# Side-chain changes in a nanobody against a repressor domain

The target was the C-terminal region of a transcriptional repressor from Flavobacteriaceae. Its modelled binding site consisted mostly of helices, with some loop residues.

Target sequence: MVYPLYNDGNVYTILENTFLNSLKSFSLYEKKHGCPTNNLINEIGDHEKVYQRALKNIIEEWKTALIDLLERGKAENSIKKDISSTAVAVYLISSFEGIRGIRKLYDDDIVINDYLNGLSIYLKQLKH

Starting binder, a 112-residue nanobody: EVQLVESGGGLVQAGGSLRLSCVASGIDIRNNALAWYRQPPGNERDWVATIFRKKIYYADSVKGRFTVSRDNAKNTLYLQMNSLEPEDTATYYCWDYMPDIWGQGTLVTVSS

A model of the two together, with the target as the first chain:
């Protein structure tokens, strides 16, 4: 996920496509064999401190990449200057982790499509 | 189409070594957060190791015996397992945090 955030181009398009591709990448093996998808936040509980440090570093890298992308968008006049990039980054990460958990309750893609529609609405509010 | 495929599992005696491979297709793993997990027979899945950029983290139970590496040219993640113990018997899975995909697993059996 972090790598696509470093691409050149329109910030809104990068954000929307990155999240879309990550949620629609549904392995045929996982569907066929029922291999569980680990939710990053749900795995923090009783795990070793080294594991918690590894997850924290992944989250912090992702947060930093989102902040940098949003600040680039402000500099390019594609993102509103009066929004908190940190707050938006945390919100985006939290929403993604949330839907990864919620989707496990459903056999179809309706809830993922509703999430993506909500994400699109949210991202439009960031446009300059 | 994005896919992770593990291989290299098998039967080995205690004290032996195995090298597991996880070949990715449809995705460039160069900067992804990648992990190895294992599921012992009849037990929950346990975290083994994580690689993210140049940082590598190991579970205490495997530290010093297992080594993770990545070959970006082959788009492949490796787990070198040395000094294997019967407690290392499990199905080993490769995982990519984003786009949140798992491989099918490869079985490692360590006999005493």
């Amino acid at each position: 996920m972090v790598y696509p955030l470093y691409n050149d181009g329109n910030v809104y398009t990068i954000l929307e496509n990155t999240f879309l591709n990550s949620l629609k990448s549904f392995s045929l093996y996982e569907k066929k064999h029922g291999c569980p998808t680990n939710n990053l936040i749900n795995e923090i509980g009783d795990h070793e401190k080294v594991y918690q440090r590894a997850l924290k570093n992944i989250i912090e890298e992702w947060k930093t990449a989102l902040i940098d992308l949003l600040e680039r968008g402000k500099a390019e006049n594609s993102i509103k200057k009066d929004i908190s990039s940190t707050a938006v980054a945390v919100y985006l990460i939290s929403s993604f982790e949330g839907i990864r958990g919620i989707r496990k309750l459903y056999d179809d893609d309706i809830v993922i499509n509703d999430y993506l529609n909500g994400l699109s609405i949210y991202l439009k509010q960031l446009k300059h | 189409e994005v896919q992770l495929v593990e291989s290299g599992g098998g039967l080995v005696q205690a004290g032996g070594s195995l090298r597991l491979s996880c070949v990715a297709s449809g995705i460039d793993i160069r900067n992804n957060a990648l992990a190895w997990y294992r599921q012992p027979p009849g037990n929950e899945r346990d975290w083994v190791a994580t690689i993210f950029r140049k940082k590598i983290y190991y579970a205490d139970s495997v530290k010093g015996r297992f080594t993770v590496s990545r070959d970006n040219a082959k788009n492949t993640l490796y787990l070198q397992m040395n000094s294997l113990e019967p407690e290392d018997t499990a199905t080993y899975y490769c995982w990519d945090y984003m786009p949140d995909i798992w491989g099918q697993g490869t079985l490692v059996t360590v006999s005493s």

Numbering runs sequentially along each chain, without an antibody scheme. Every structure and every outcome here was computed, and none was measured. The starting design, which had no reliable pose on the target, was the first running best.

## 1. Positions 30 and 57

Changing the binder's R to Q at position 30 (CDR1) and Y to L at position 57 (CDR2) reduced predicted binding. A charge and an aromatic ring were removed together, and without a dependable pose neither could be blamed.

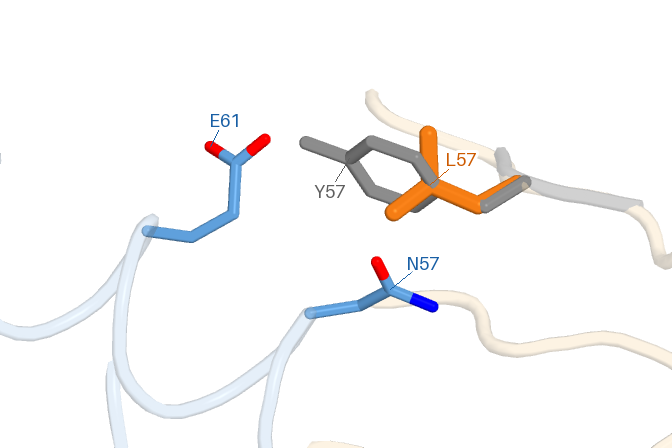
Y to L at position 57 near target N57 and E61, with the old binder laid onto the new pose, the old side chain gray, the new orange and the target blue. These views use one predicted model apiece and draw its polar contacts as dashes; the discussion ignores those that don't recur across predictions.

## 2. Positions 99 and 100

For P to L at position 99 and D to E at position 100, both in CDR3, the computed outcome was roughly flat. The changes freed the backbone and lengthened an acidic side chain, but the pose stayed uncertain and neither was kept.

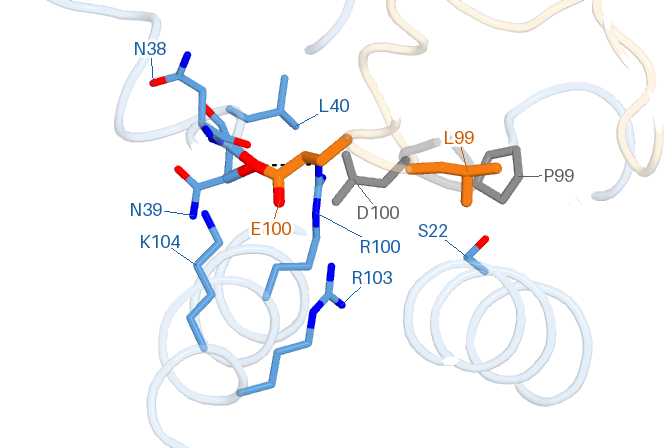
P to L at position 99 and D to E at position 100, with target S22, R100 and R103.

## 3. Positions 52 and 57

According to the prediction, F to L at position 52 with Y to A at position 57 made the binder worse at holding the target. CDR2 lost two rings, though no trustworthy contacts showed whether they mattered.

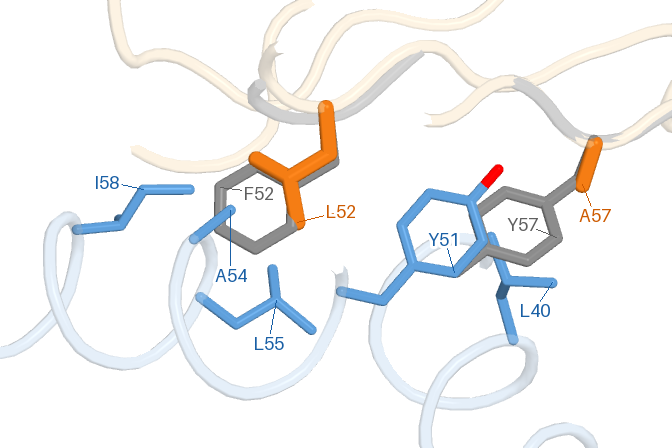
F to L at position 52 and Y to A at position 57 near target Y51, A54 and I58, with the old binder laid onto the new pose.

## 4. Positions 52 and 100

With F to L at position 52 and D to V at position 100, modelled binding suffered. Valine took a negative charge out of CDR3, but the unresolved pose left the loss unexplained.

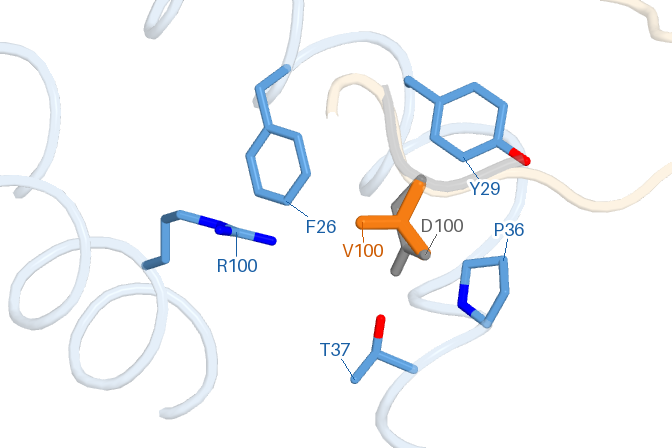
D to V at position 100 near target F26, Y29 and R100, with the old binder laid onto the new pose.

## 5. Positions 50 and 57

The predicted outcome of T to P at position 50 and Y to V at position 57 was a loss. Proline lacks a backbone hydrogen-bond donor and could have disturbed CDR2, although no reliable pose supported that inference.

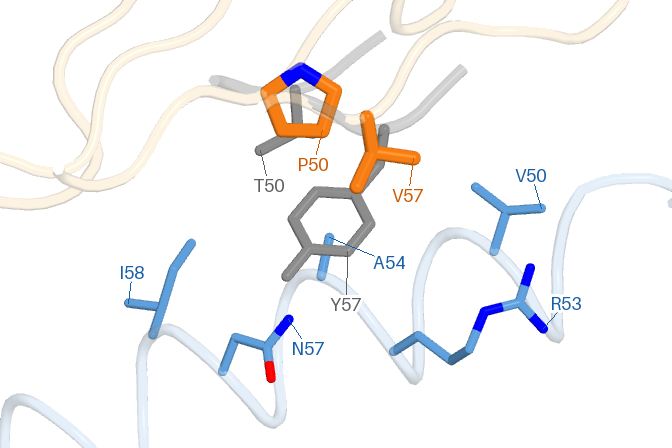
T to P at position 50 and Y to V at position 57, with target V50, A54 and I58.

## 6. Positions 52 and 98

Changing F to W at position 52 and M to E at position 98 lowered predicted binding. CDR2 gained a larger ring and CDR3 traded a nonpolar side chain for an acid. Placement on the target remained unclear.

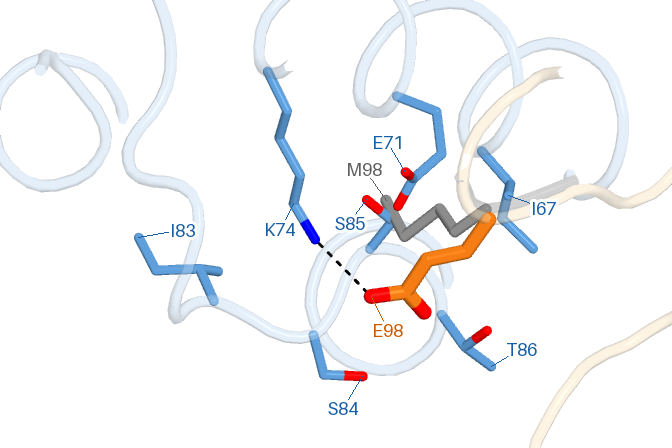
M to E at position 98 near target I67, E71 and K74, with the old binder laid onto the new pose.

## 7. Positions 52 and 97

For F to L at position 52 and Y to R at position 97, the computed outcome was negative, again without a credible pose. Every candidate carrying L52 had fared worse, but each also carried another change.

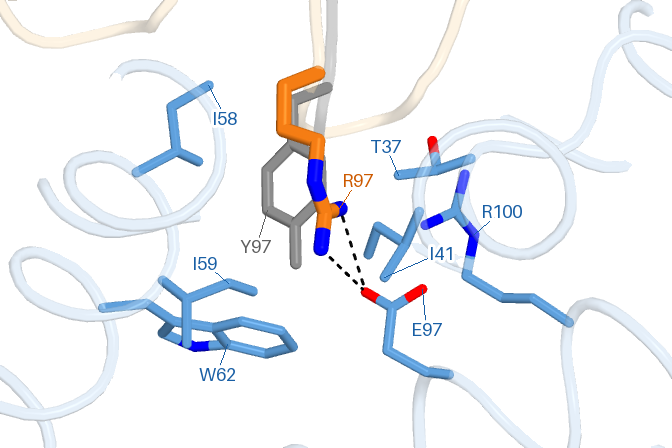
Y to R at position 97, with target I58, W62 and E97.

## 8. Position 57

According to the prediction, Y to L at position 57 weakened the binder's hold. No dependable contacts explained it, but this change stood alone. Together with the paired alanine and valine variants, it suggested that aliphatic side chains were poor substitutes for this tyrosine.

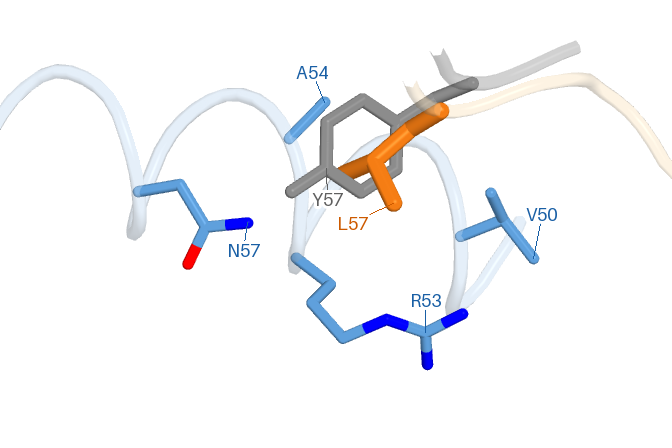
Y to L at position 57, with target V50, R53, A54 and N57.

## 9. Position 30

With R to I at position 30, modelled binding was essentially unaffected. The isoleucine made no consistent contact with the target, and the starting design remained the running best.

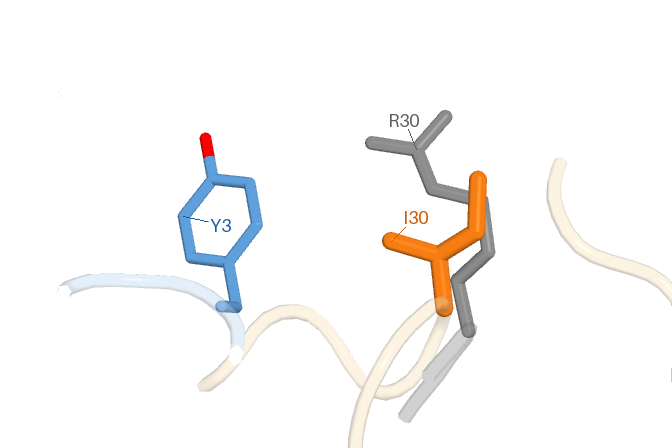
R to I at position 30, with target Y3.

## 10. Positions 53 and 98

The predicted outcome of R to K at position 53 and M to F at position 98 was an improvement, and this candidate became the running best.

A defined pose now appeared. The binder's K53 lay against target E61 and formed a salt bridge with it. In CDR3, F98 nestled against target M1, T18, S22, W62 and F96, a largely nonpolar, partly aromatic patch suited to a phenyl ring. Either change, or both, could have produced the gain.

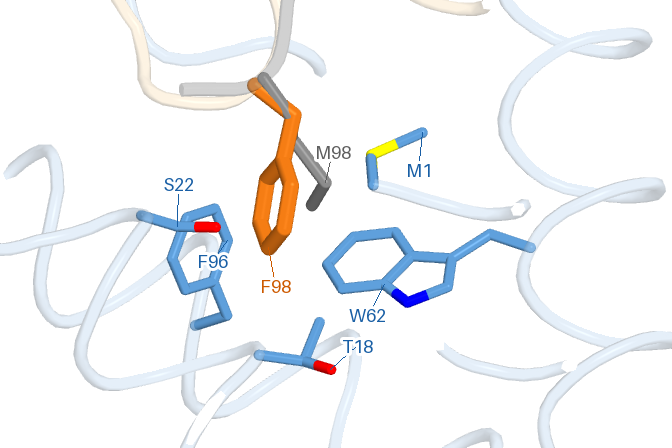
M to F at position 98, with target M1, T18, S22, W62 and F96.

## 11. Positions 59 and 98

Changing A to Q at position 59 and F to Y at position 98 reduced predicted binding.

Binder residue 59, in CDR2, only grazed target E48 before and after. Y98 kept target M1 and W62 and reached I58, but lost T18, S22 and F96. The binder's Y97 also lost target W62, while its I101 and W102 shifted toward target Y29. The added hydroxyl may have fitted the patch poorly, though the glutamine's effect was not isolated.

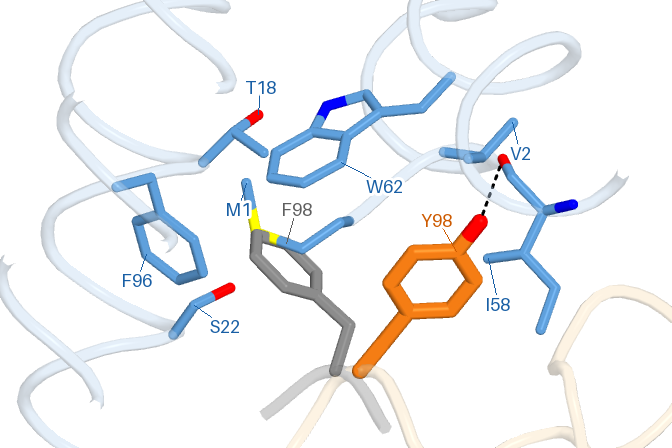
F to Y at position 98, with target M1, I58, W62 and F96.

## 12. Position 98

For F to N at position 98, the computed outcome was negative. The ring's packing around target W62 and F96 gave way to an uncertain pose. This lone change suggested that a small polar amide could not replace phenylalanine's broad nonpolar surface.

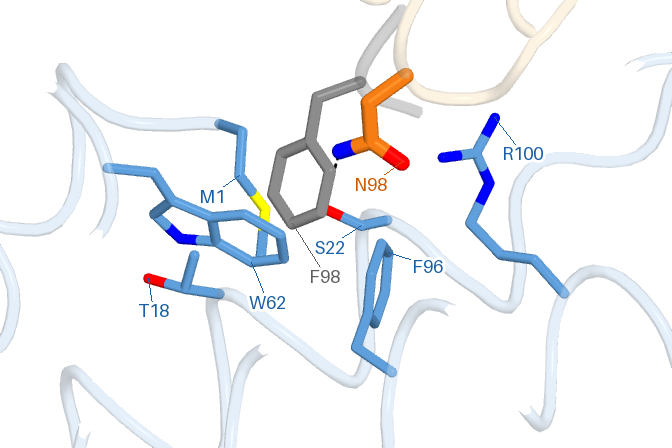
F to N at position 98, with target T18, S22, W62 and F96.

## 13. Positions 97 and 98

According to the prediction, Y to M at position 97 with F to N at position 98 made the binder far worse at holding the target.

In the running best, Y97 had rested against target L40, I58, W62 and E97 and hydrogen-bonded to E97. This candidate had no reliable pose. Its loss exceeded that of N98 alone, suggesting that Y97 contributed too: methionine offers neither its ring nor its hydroxyl.

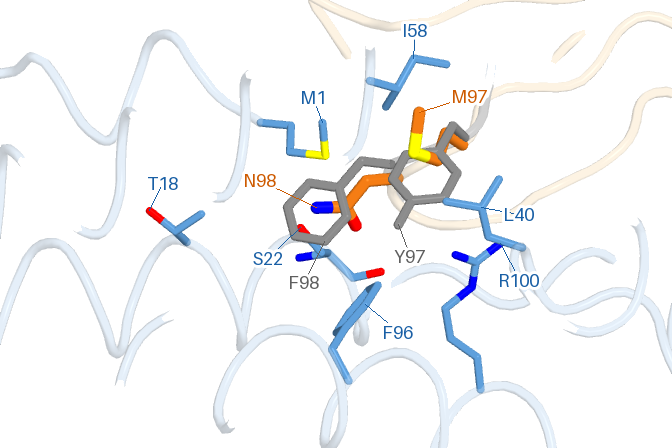
Y to M at position 97 and F to N at position 98, laid onto the earlier pose, with target L40, I58 and F96.

## 14. Positions 50 and 54

With T to I at position 50 and K to D at position 54, modelled binding improved, giving a new running best.

The binder's T50 had touched target A54, and the larger, nonpolar I50 added target Y51. Neither lysine nor aspartate at position 54 made a steady contact. Elsewhere, binder N32 gained a hydrogen bond to the backbone of target M1, and binder I101 and W102 exchanged target S25 and E30 for Y29. Better packing by I50 was a plausible cause, but the charge reversal could also have contributed.

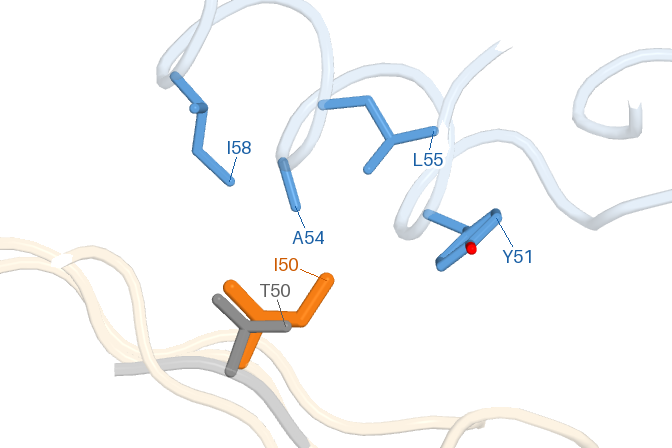
T to I at position 50, with target Y51, A54, L55 and I58.

## 15. Position 52

The predicted outcome of F to T at position 52 was an improvement, and the change was carried forward.

The binder's F52 had leaned on target V2, N57, I58 and E61. Threonine instead hydrogen-bonded to N57 and E61, so a small hydroxyl-bearing side chain apparently suited these polar neighbours better. Binder I50 also reached target I58, and binder Y37 gained a hydrogen bond to target N38. Binder K53 picked up target Y6 but lost its salt bridge, and binder N32 lost its bond to target M1. Neither lost interaction was evidently essential.

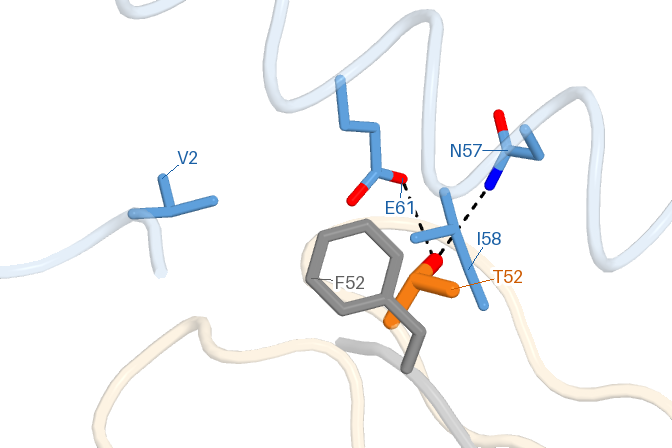
F to T at position 52, with target V2, N57, I58 and E61.

## 16. Position 58

Changing Y to G at position 58 did little to predicted binding, and it was not kept. Both residues merely brushed target V50, and binder N32 gained a contact with target M1. Unlike its neighbour Y57, this CDR2 tyrosine seemed dispensable.

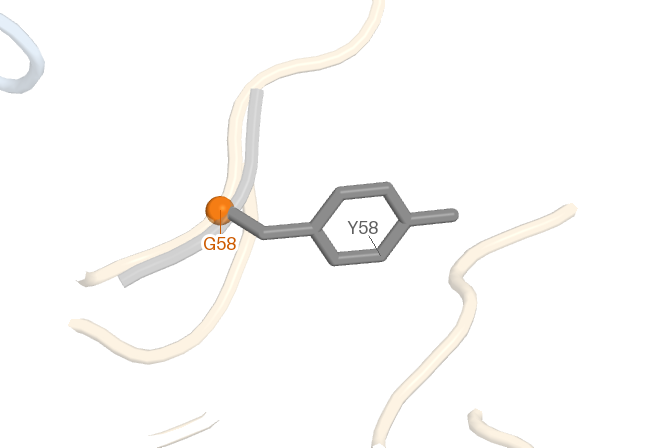
Y to G at position 58, with no target residue close enough to be drawn.

## What this target wants from a binder

The best design was candidate 15, carrying I50, T52, K53, D54 and F98. Its predicted binding was far better than the start's, with moderate confidence in the interface.

Final sequence: EVQLVESGGGLVQAGGSLRLSCVASGIDIRNNALAWYRQPPGNERDWVAIITKDKIYYADSVKGRFTVSRDNAKNTLYLQMNSLEPEDTATYYCWDYFPDIWGQGTLVTVSS

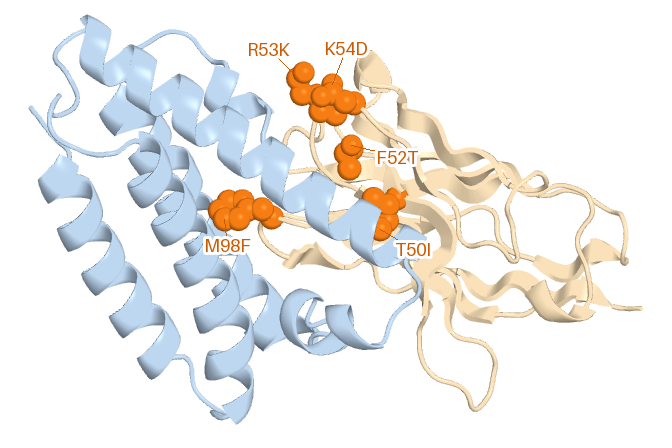
The final complex, with the target pale blue, the binder pale orange and side chains that differ from the start as orange spheres.

The predictions favored an aromatic pair in CDR3: phenylalanine at binder position 98 against target F19, L23, W62 and F96, and tyrosine at 97, packing nearby and hydrogen-bonding to target E97. In CDR2 they favored threonine at 52 for target N57 and E61, and tyrosine at 57 along target V50, R53, A54 and N57. Nonpolar I50 covered target Y51, A54 and I58, although it was never tested alone.

The final model also placed binder D100 in salt bridges with target R100 and R103, and framework W47 against target E48, V50 and Y51. Binder D54 and D60 sat near like charges, target E61 and E48 respectively, so D54 should not be assumed helpful.

The predictions argued against polar replacements for F98, aliphatic replacements for Y57 or Y97, and bulky nonpolar residues at position 52. Overall, they favored rings on the target's nonpolar patches and a compact hydrogen-bonding side chain beside its N57 and E61.